Antibody Fv variants against LYR motif-containing protein 2

Target, LYR motif-containing protein 2 from Embryophyta: MDLQGFLLRARVLKLYRQALRAARKAPHDSRAELKQVIRQEMETNRDCKDRQKIRFLISEGTERLKGLTEMLGMQGHC

Starting Fv, numbered sequentially along each chain: VH: QVQLQESGPGLVKPSQTLSLTCTVSGYPSYLLVEWNWIRQHPGKGLEWIGYIKYFGITNYNPSLKSRVTISRDTSKNQFSLKLSSVTAADTAVYYCARRFFMLDYWGQGTLVTVSS VL: DVVMTQSPLSLPVTLGQPASISCRSSQSLSRGDHFSALEWFQQRPGQSPRLLIYGSSVQASGVPDRFSGSGSGTDFTLKISRVEAEDVGVYYCYQGLSGSHTFGQGTKLEIK

Here is the predicted structure of the unmutated complex.
Amino acid sequence: MDLQGFLLRARVLKLYRQALRAARKAPHDSRAELKQVIRQEMETNRDCKDRQKIRFLISEGTERLKGLTEMLGMQGHC
Amino acid sequence: QVQLQESGPGLVKPSQTLSLTCTVSGYPSYLLVEWNWIRQHPGKGLEWIGYIKYFGITNYNPSLKSRVTISRDTSKNQFSLKLSSVTAADTAVYYCARRFFMLDYWGQGTLVTVSS
Amino acid sequence: DVVMTQSPLSLPVTLGQPASISCRSSQSLSRGDHFSALEWFQQRPGQSPRLLIYGSSVQASGVPDRFSGSGSGTDFTLKISRVEAEDVGVYYCYQGLSGSHTFGQGTKLEIK
Repeated sequence: MDLQGFLLRARVLKLYRQALRAARKAPHDSRAELKQVIRQEMETNRDCKDRQKIRFLISEGTERLKGLTEMLGMQGHC
Repeated sequence: QVQLQESGPGLVKPSQTLSLTCTVSGYPSYLLVEWNWIRQHPGKGLEWIGYIKYFGITNYNPSLKSRVTISRDTSKNQFSLKLSSVTAADTAVYYCARRFFMLDYWGQGTLVTVSS
Repeated sequence: DVVMTQSPLSLPVTLGQPASISCRSSQSLSRGDHFSALEWFQQRPGQSPRLLIYGSSVQASGVPDRFSGSGSGTDFTLKISRVEAEDVGVYYCYQGLSGSHTFGQGTKLEIK
């Protein structure tokens, strides 16, 4: 039926799982705040049916997550 | 719902430091959000000043960089602009604005006049 | 530094007629997908700017369907399919891709 709609939803969920995983690497005082933002974005996107808006948000979210991960990513190595 | 409100003196003397504060309500600050200052000279267009994001990371308009400091107080949900050594050319309406993915929320703007 | 050039700078339009505003960037605003880092804003007299379009073509929430954005790379267009009296104001394009973010000069839309 609407294969592109299903694929977009899967990409959104994958992006949010990756964002939540990255948030665990943040400084302790920032973790709750980051998780709150990510959950609010998930809730906003649950009702969004405009595929163009969803594709844009995935694109921007991916770039922002990449930048955040690079800023935080050295913390996982001893 | 996110709301932004600028505050600060409306009149500043030449050579002094212009200091403005933006108070944010309705949405906590996050690492992915850029907190922007933008100004508009009388009868002119918009000029991006700079932003601050989490960890104190800033990015400034190169033409203003030597005079601009943007800072953030997360305990008060505020971020601030300081512009040093002002002249009459700095007279403008100053806006604060949020950019999560796009510049979606703007303050009302506050006029700052630089005059002796 | 990315220069954003709008045309026309002044746009008198008859009510109910279409309007078109061009924005050209000195560097490509492509992000490697089909979105460009370009936003359009409306500023009505005496008001703060209001987001109309983001990602070059995505309509912001609460914006009437008569506003649409198109273009890619360095050439972008804002269209109003049927101009209404409430559309009077100044329209700005904006790029947020490079380190220094920049606005176009603005296009003043007036009803003639």

All structures and outcomes here are computed, and none comes from measurement.

1. Heavy Y30F/F55T/F100L with light V58L leaves predicted binding about level, so the starting design remains the incumbent. The longer light Leu58 adds target Phe56 to its contacts, and heavy Glu34 forms a salt bridge with target Arg64. Possibly offsetting this, heavy positions 30 and 100 lose target Val37, and heavy Thr55 gives up target Pro27 and Leu72.

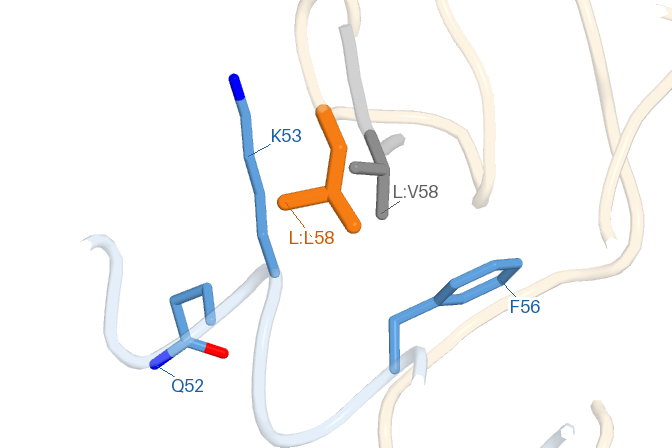
Light V58L beside target Gln52, Lys53 and Phe56, with the old side chain gray, the new one orange and target residues blue. Throughout, dashed lines are the polar contacts of just the one model drawn; a bond that most other predictions lack is treated as absent in the text.

2. Heavy Y27I/Y54N/I57L/F101L is predicted to impair binding. No reliable complex emerges to explain why. In the incumbent, heavy Tyr27 rests against target Gln40, and heavy Phe101 covers target Leu57, Glu60 and Gly61, surfaces that smaller side chains may fill less well.

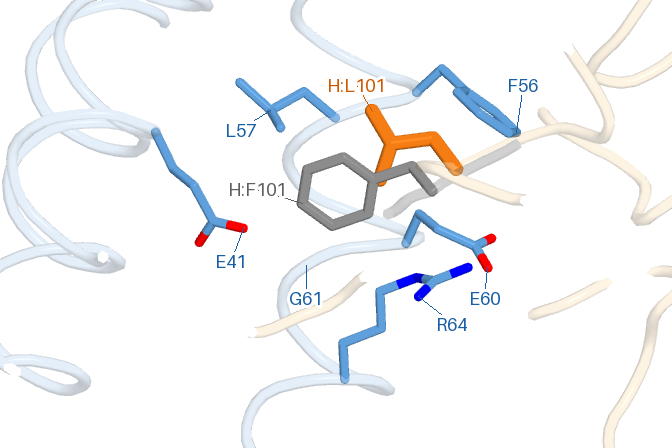
Heavy F101L near target Phe56, Leu57, Glu60 and Gly61.

3. Heavy F55H with light A60L is a poorer predicted binder. Its placement on the target is uncertain. Heavy Phe55 lay against nonpolar target Pro27, Met71 and Leu72, whereas light Ala60 had no lasting contact; either change could be responsible.

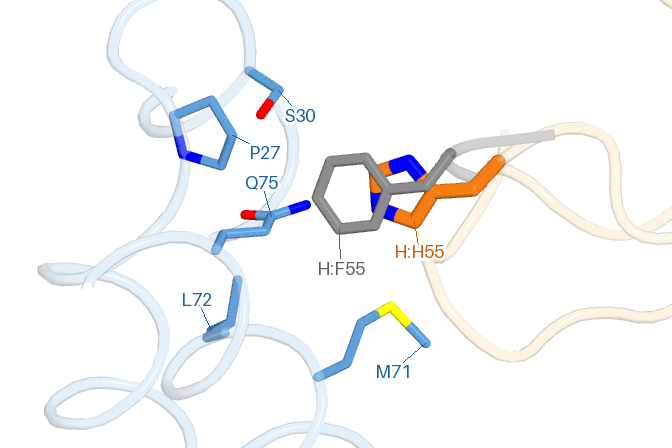
Heavy F55H near target Pro27, Met71 and Leu72.

4. With heavy Y27Q/L32Y and light R31V/F35I, computed binding goes down. The binding mode is unresolved. Valine cannot reproduce the salt bridge from light Arg31 to target Glu60, and tyrosine may crowd heavy position 32, whose backbone hydrogen-bonds to target Arg64.

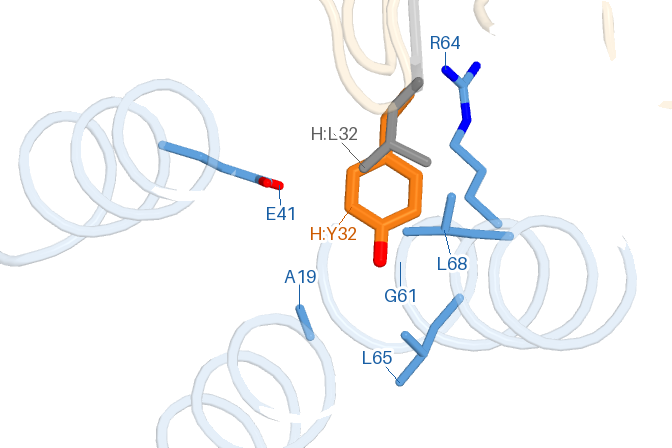
Heavy L32Y near target Arg64, Leu65 and Leu68.

5. Heavy E34D with light R31K/V58L/G99S is predicted to improve binding and becomes the incumbent. Light Leu58 again reaches target Phe56, while light Lys31 keeps the salt bridge to target Glu60 but loses the hydrogen bond to Ser59. Heavy Arg99 no longer sits close to target Arg64, which may ease repulsion. Heavy Asp34 and light Ser99 make little or no contact.

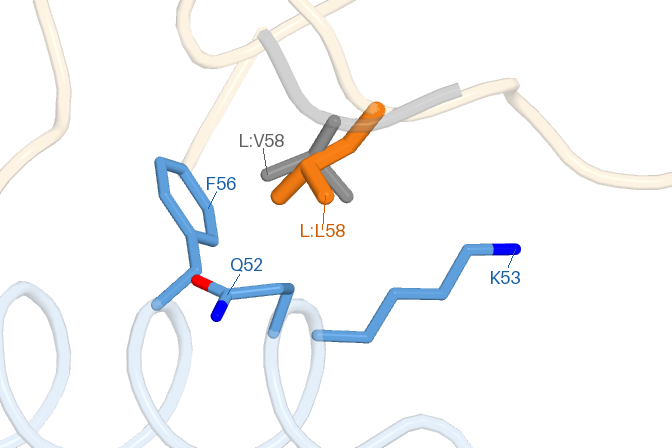
Light V58L beside target Gln52, Lys53 and Phe56.

6. For heavy S29E/Y30G/D34E with light Y54K, the predicted effect is negative. No dependable structure results. Heavy Ser29 had touched target Val37, and the framework residue light Tyr54 had lain against target Phe56, so charges may be unwelcome beside these hydrophobic groups.

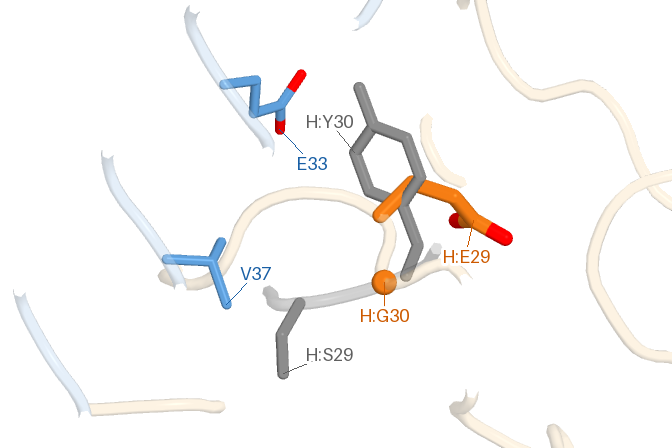
Heavy S29E/Y30G near target Glu33 and Val37, with the variant overlaid on the earlier pose.

7. Heavy L31Q/D34Y/F55I with light D33L makes no clear difference to predicted binding and is not kept. Heavy Gln31 only grazes target Leu34, where leucine had packed, and heavy Ile55 retains target Met71 but not Gln75. New contact between heavy Phe101 and target Arg64 may compensate.

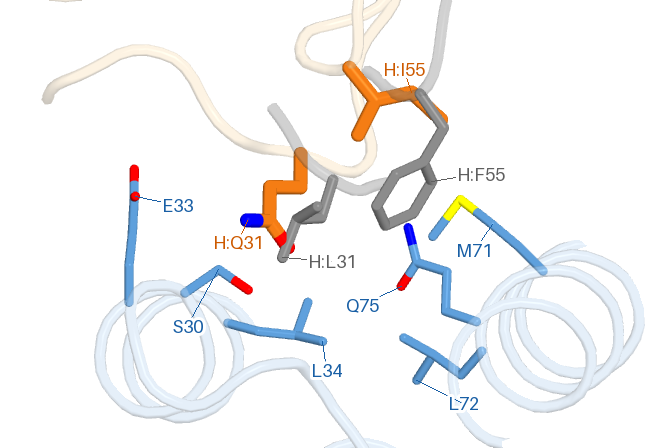
Heavy L31Q/F55I near target Ser30, Leu34, Met71 and Gln75.

8. Heavy Y30H/F55T is a far better predicted binder and takes over as the incumbent. Heavy His30 makes no persistent contact, and heavy Thr55 holds only target Met71. The gains lie elsewhere: heavy Tyr54 now settles against target Arg64 and Met71, and heavy Phe101 against Arg64. A smaller residue at heavy 55 may make room for its neighbor, but F55T brought no net gain in round 1, so it cannot take sole credit.

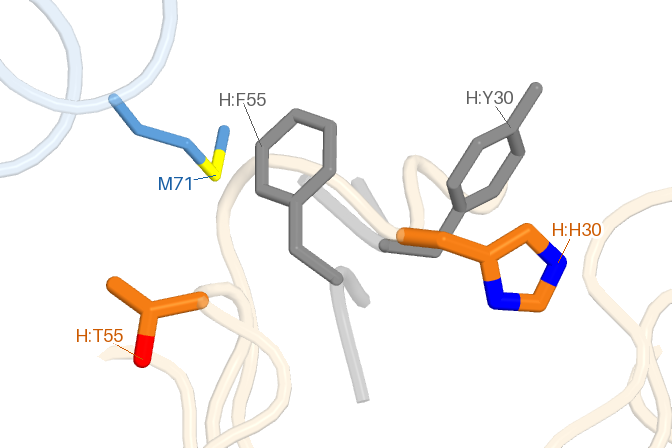
Heavy Y30H/F55T with target Met71, the old binder overlaid on the new pose.

9. Computed binding goes down sharply with heavy S29I/L32V/Y54I/F100G. Heavy Ile54 loses the tyrosine's contacts with target Arg64 and Met71, the shorter heavy Val32 misses target Leu34 and Val37, and heavy Gly100 has no side chain to lay against target Glu41. Heavy 32 and 100 keep their backbone hydrogen bonds to Arg64, suggesting that these need surrounding packing.

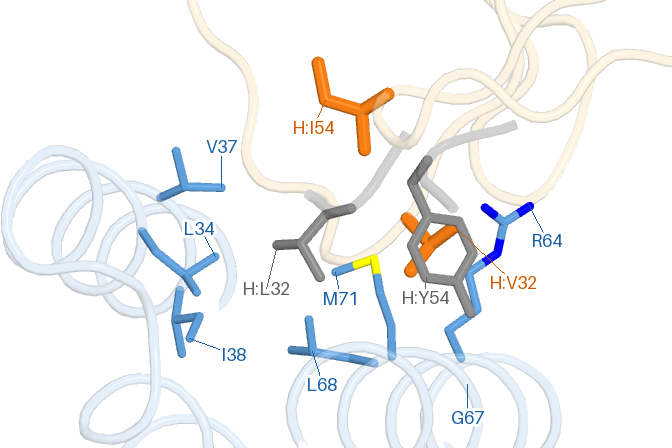
Heavy L32V/Y54I near target Leu34, Val37, Arg64 and Met71.

10. Heavy P28S/F100L with light D33N/S98T has a positive predicted effect and is carried forward. Heavy Leu100 preserves the contact with target Glu41 and the backbone bond to Arg64. Light Asn33 now packs against target Ser59 as well as hydrogen-bonding to it. Heavy Ser28 remains peripheral, yet its loop, CDR-H1, gains contact with target Ser30, Leu34 and Gln40, perhaps because removing proline lets it adjust. Contacts with target Leu57 and Leu68 are lost.

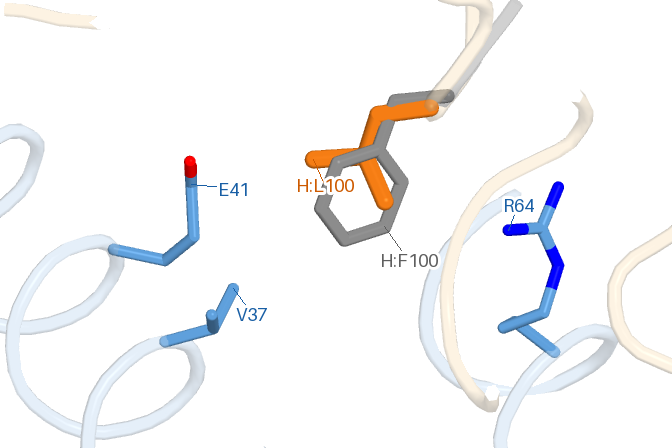
Heavy F100L near target Val37, Glu41 and Arg64.

11. Heavy Y27F/L31K/V33Q with light K31Y is predicted to impair binding severely. The complex cannot be modelled with confidence. Light Lys31 had paired with target Glu60 and Glu63, which neutral tyrosine cannot do, and heavy L31K puts a charge where leucine met target Leu34 and Met71.

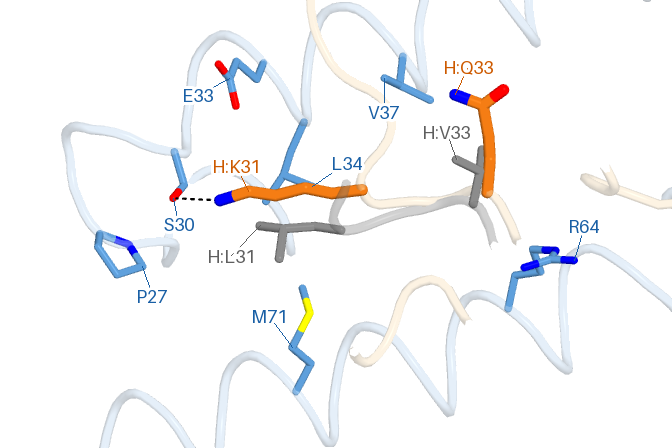
Heavy L31K/V33Q near target Ser30, Leu34, Arg64 and Met71.

12. Heavy L100I with light Y54H yields a much poorer predicted binder. The contacts do not explain the drop: heavy Ile100 still engages target Glu41 and Arg64, and light His54 still meets target Phe56. Altered side-chain branching or a smaller, more polar ring may fit less snugly.

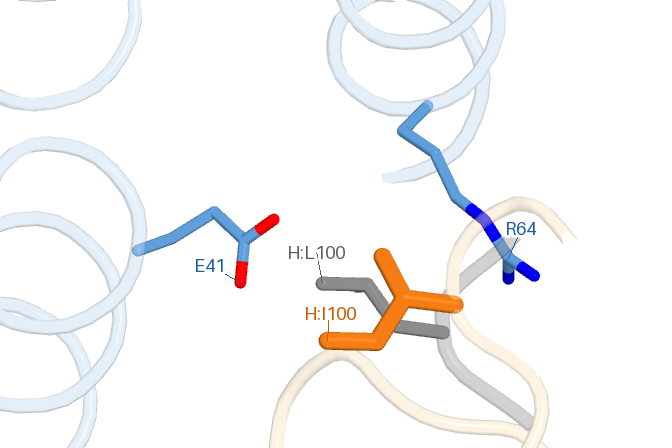
Heavy L100I beside target Glu41 and Arg64.

13. The predicted effect of heavy Y27W/V33T/Y54F/F101E is strongly negative. Heavy Glu101 gains a salt bridge to target Arg64 but also approaches target Glu41, which should repel it. Heavy Phe54, lacking the hydroxyl, leaves target Arg64, Gly67 and Met71. Although heavy Trp27 hydrogen-bonds to target Gln40, its loop loses packing against Leu34.

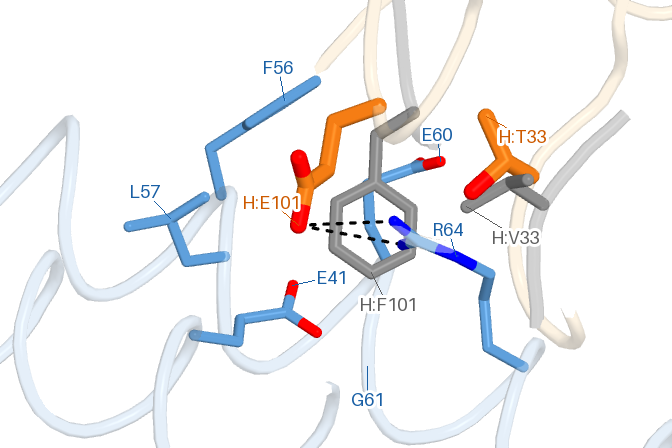
Heavy V33T/F101E near target Glu41, Phe56, Glu60 and Arg64.

14. Under heavy Y27H/Y54I, computed binding goes down steeply. Both new residues disengage, abandoning target Gln36 and Gln40 on one side and Arg64, Gly67 and Met71 on the other. Heavy Lys53 also comes close to the similarly charged target Arg64. At least one of the tyrosines appears important.

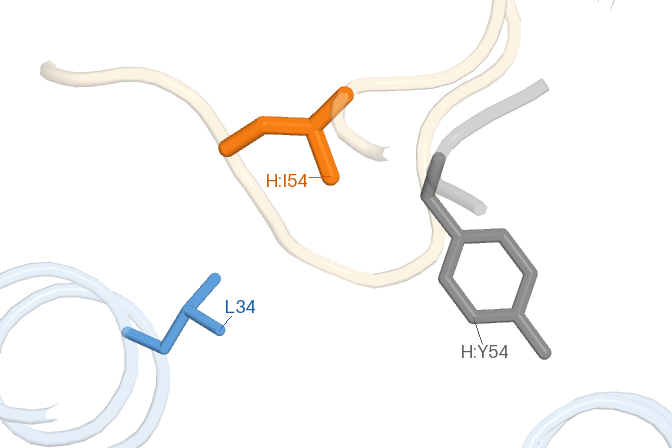
Heavy Y54I with target Leu34, the old binder overlaid on the new pose.

15. Heavy R98H/F101N with light K31N/F35W is predicted to impair binding greatly. Salt bridges vanish from heavy 98 to target Glu41 and from light 31 to target Glu60 and Glu63. Heavy Asn101 no longer covers target Gly61 or Arg64. Light Trp35 extends to target Ser59, apparently too little to compensate.

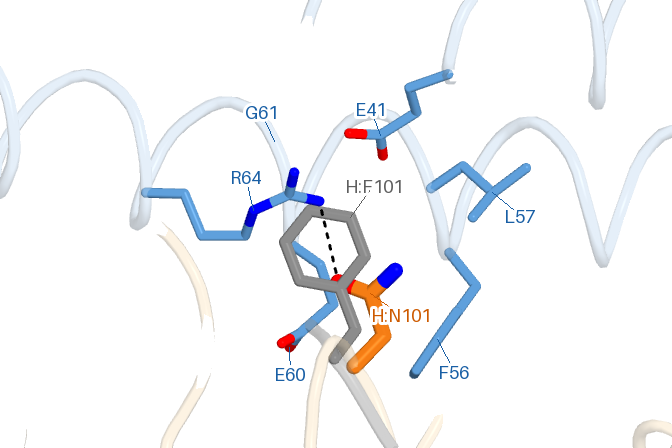
Heavy F101N near target Phe56, Glu60, Gly61 and Arg64.

The best design is the incumbent from round 10, a far better predicted binder than the start, with a confidently modelled interface. It carries heavy P28S/Y30H/E34D/F55T/F100L and light R31K/D33N/V58L/S98T/G99S.

Final sequence: VH: QVQLQESGPGLVKPSQTLSLTCTVSGYSSHLLVDWNWIRQHPGKGLEWIGYIKYTGITNYNPSLKSRVTISRDTSKNQFSLKLSSVTAADTAVYYCARRLFMLDYWGQGTLVTVSS VL: DVVMTQSPLSLPVTLGQPASISCRSSQSLSKGNHFSALEWFQQRPGQSPRLLIYGSSLQASGVPDRFSGSGSGTDFTLKISRVEAEDVGVYYCYQGLTSSHTFGQGTKLEIK

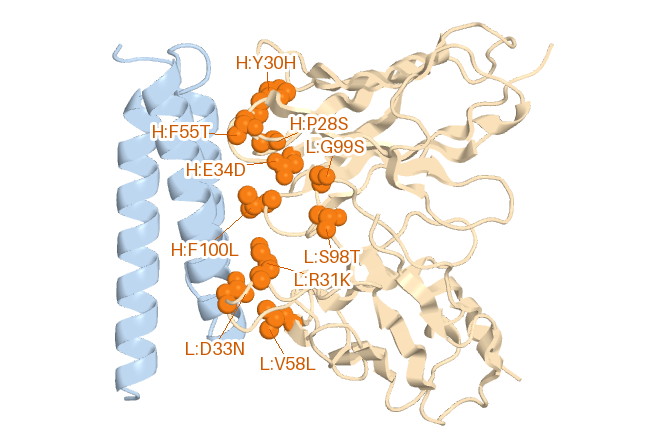
The final complex, with the target pale blue, the binder pale orange and side chains that differ from the start as orange spheres.

The predictions favor close packing along the target's helices, although grouped changes leave each position's role an inference. Target Arg64 is central, bonded by the backbones of heavy Leu32 and Leu100 and flanked by heavy Tyr54 and Phe101. Leucines at heavy 31 and 32 suit the hydrophobic patch around target Leu34 and Val37, heavy Tyr27 covers target Gln36 and Gln40, and a small threonine suffices at heavy 55 beside target Met71. Target Phe56 favors aromatic or aliphatic partners: heavy Phe101 and Met102, and light Phe35, Tyr54 and Leu58. Positive side chains suit the acidic sites, with heavy Arg98 at target Glu41 and light Lys31 at Glu60 and Glu63, while polar light Asn33 suits target Ser59.

The predictions argue against replacing heavy Tyr27, Tyr54 or Phe101, removing those positive charges, or placing charges against the hydrophobic patches. Even conservative swaps around heavy 100 and light 54 call for caution.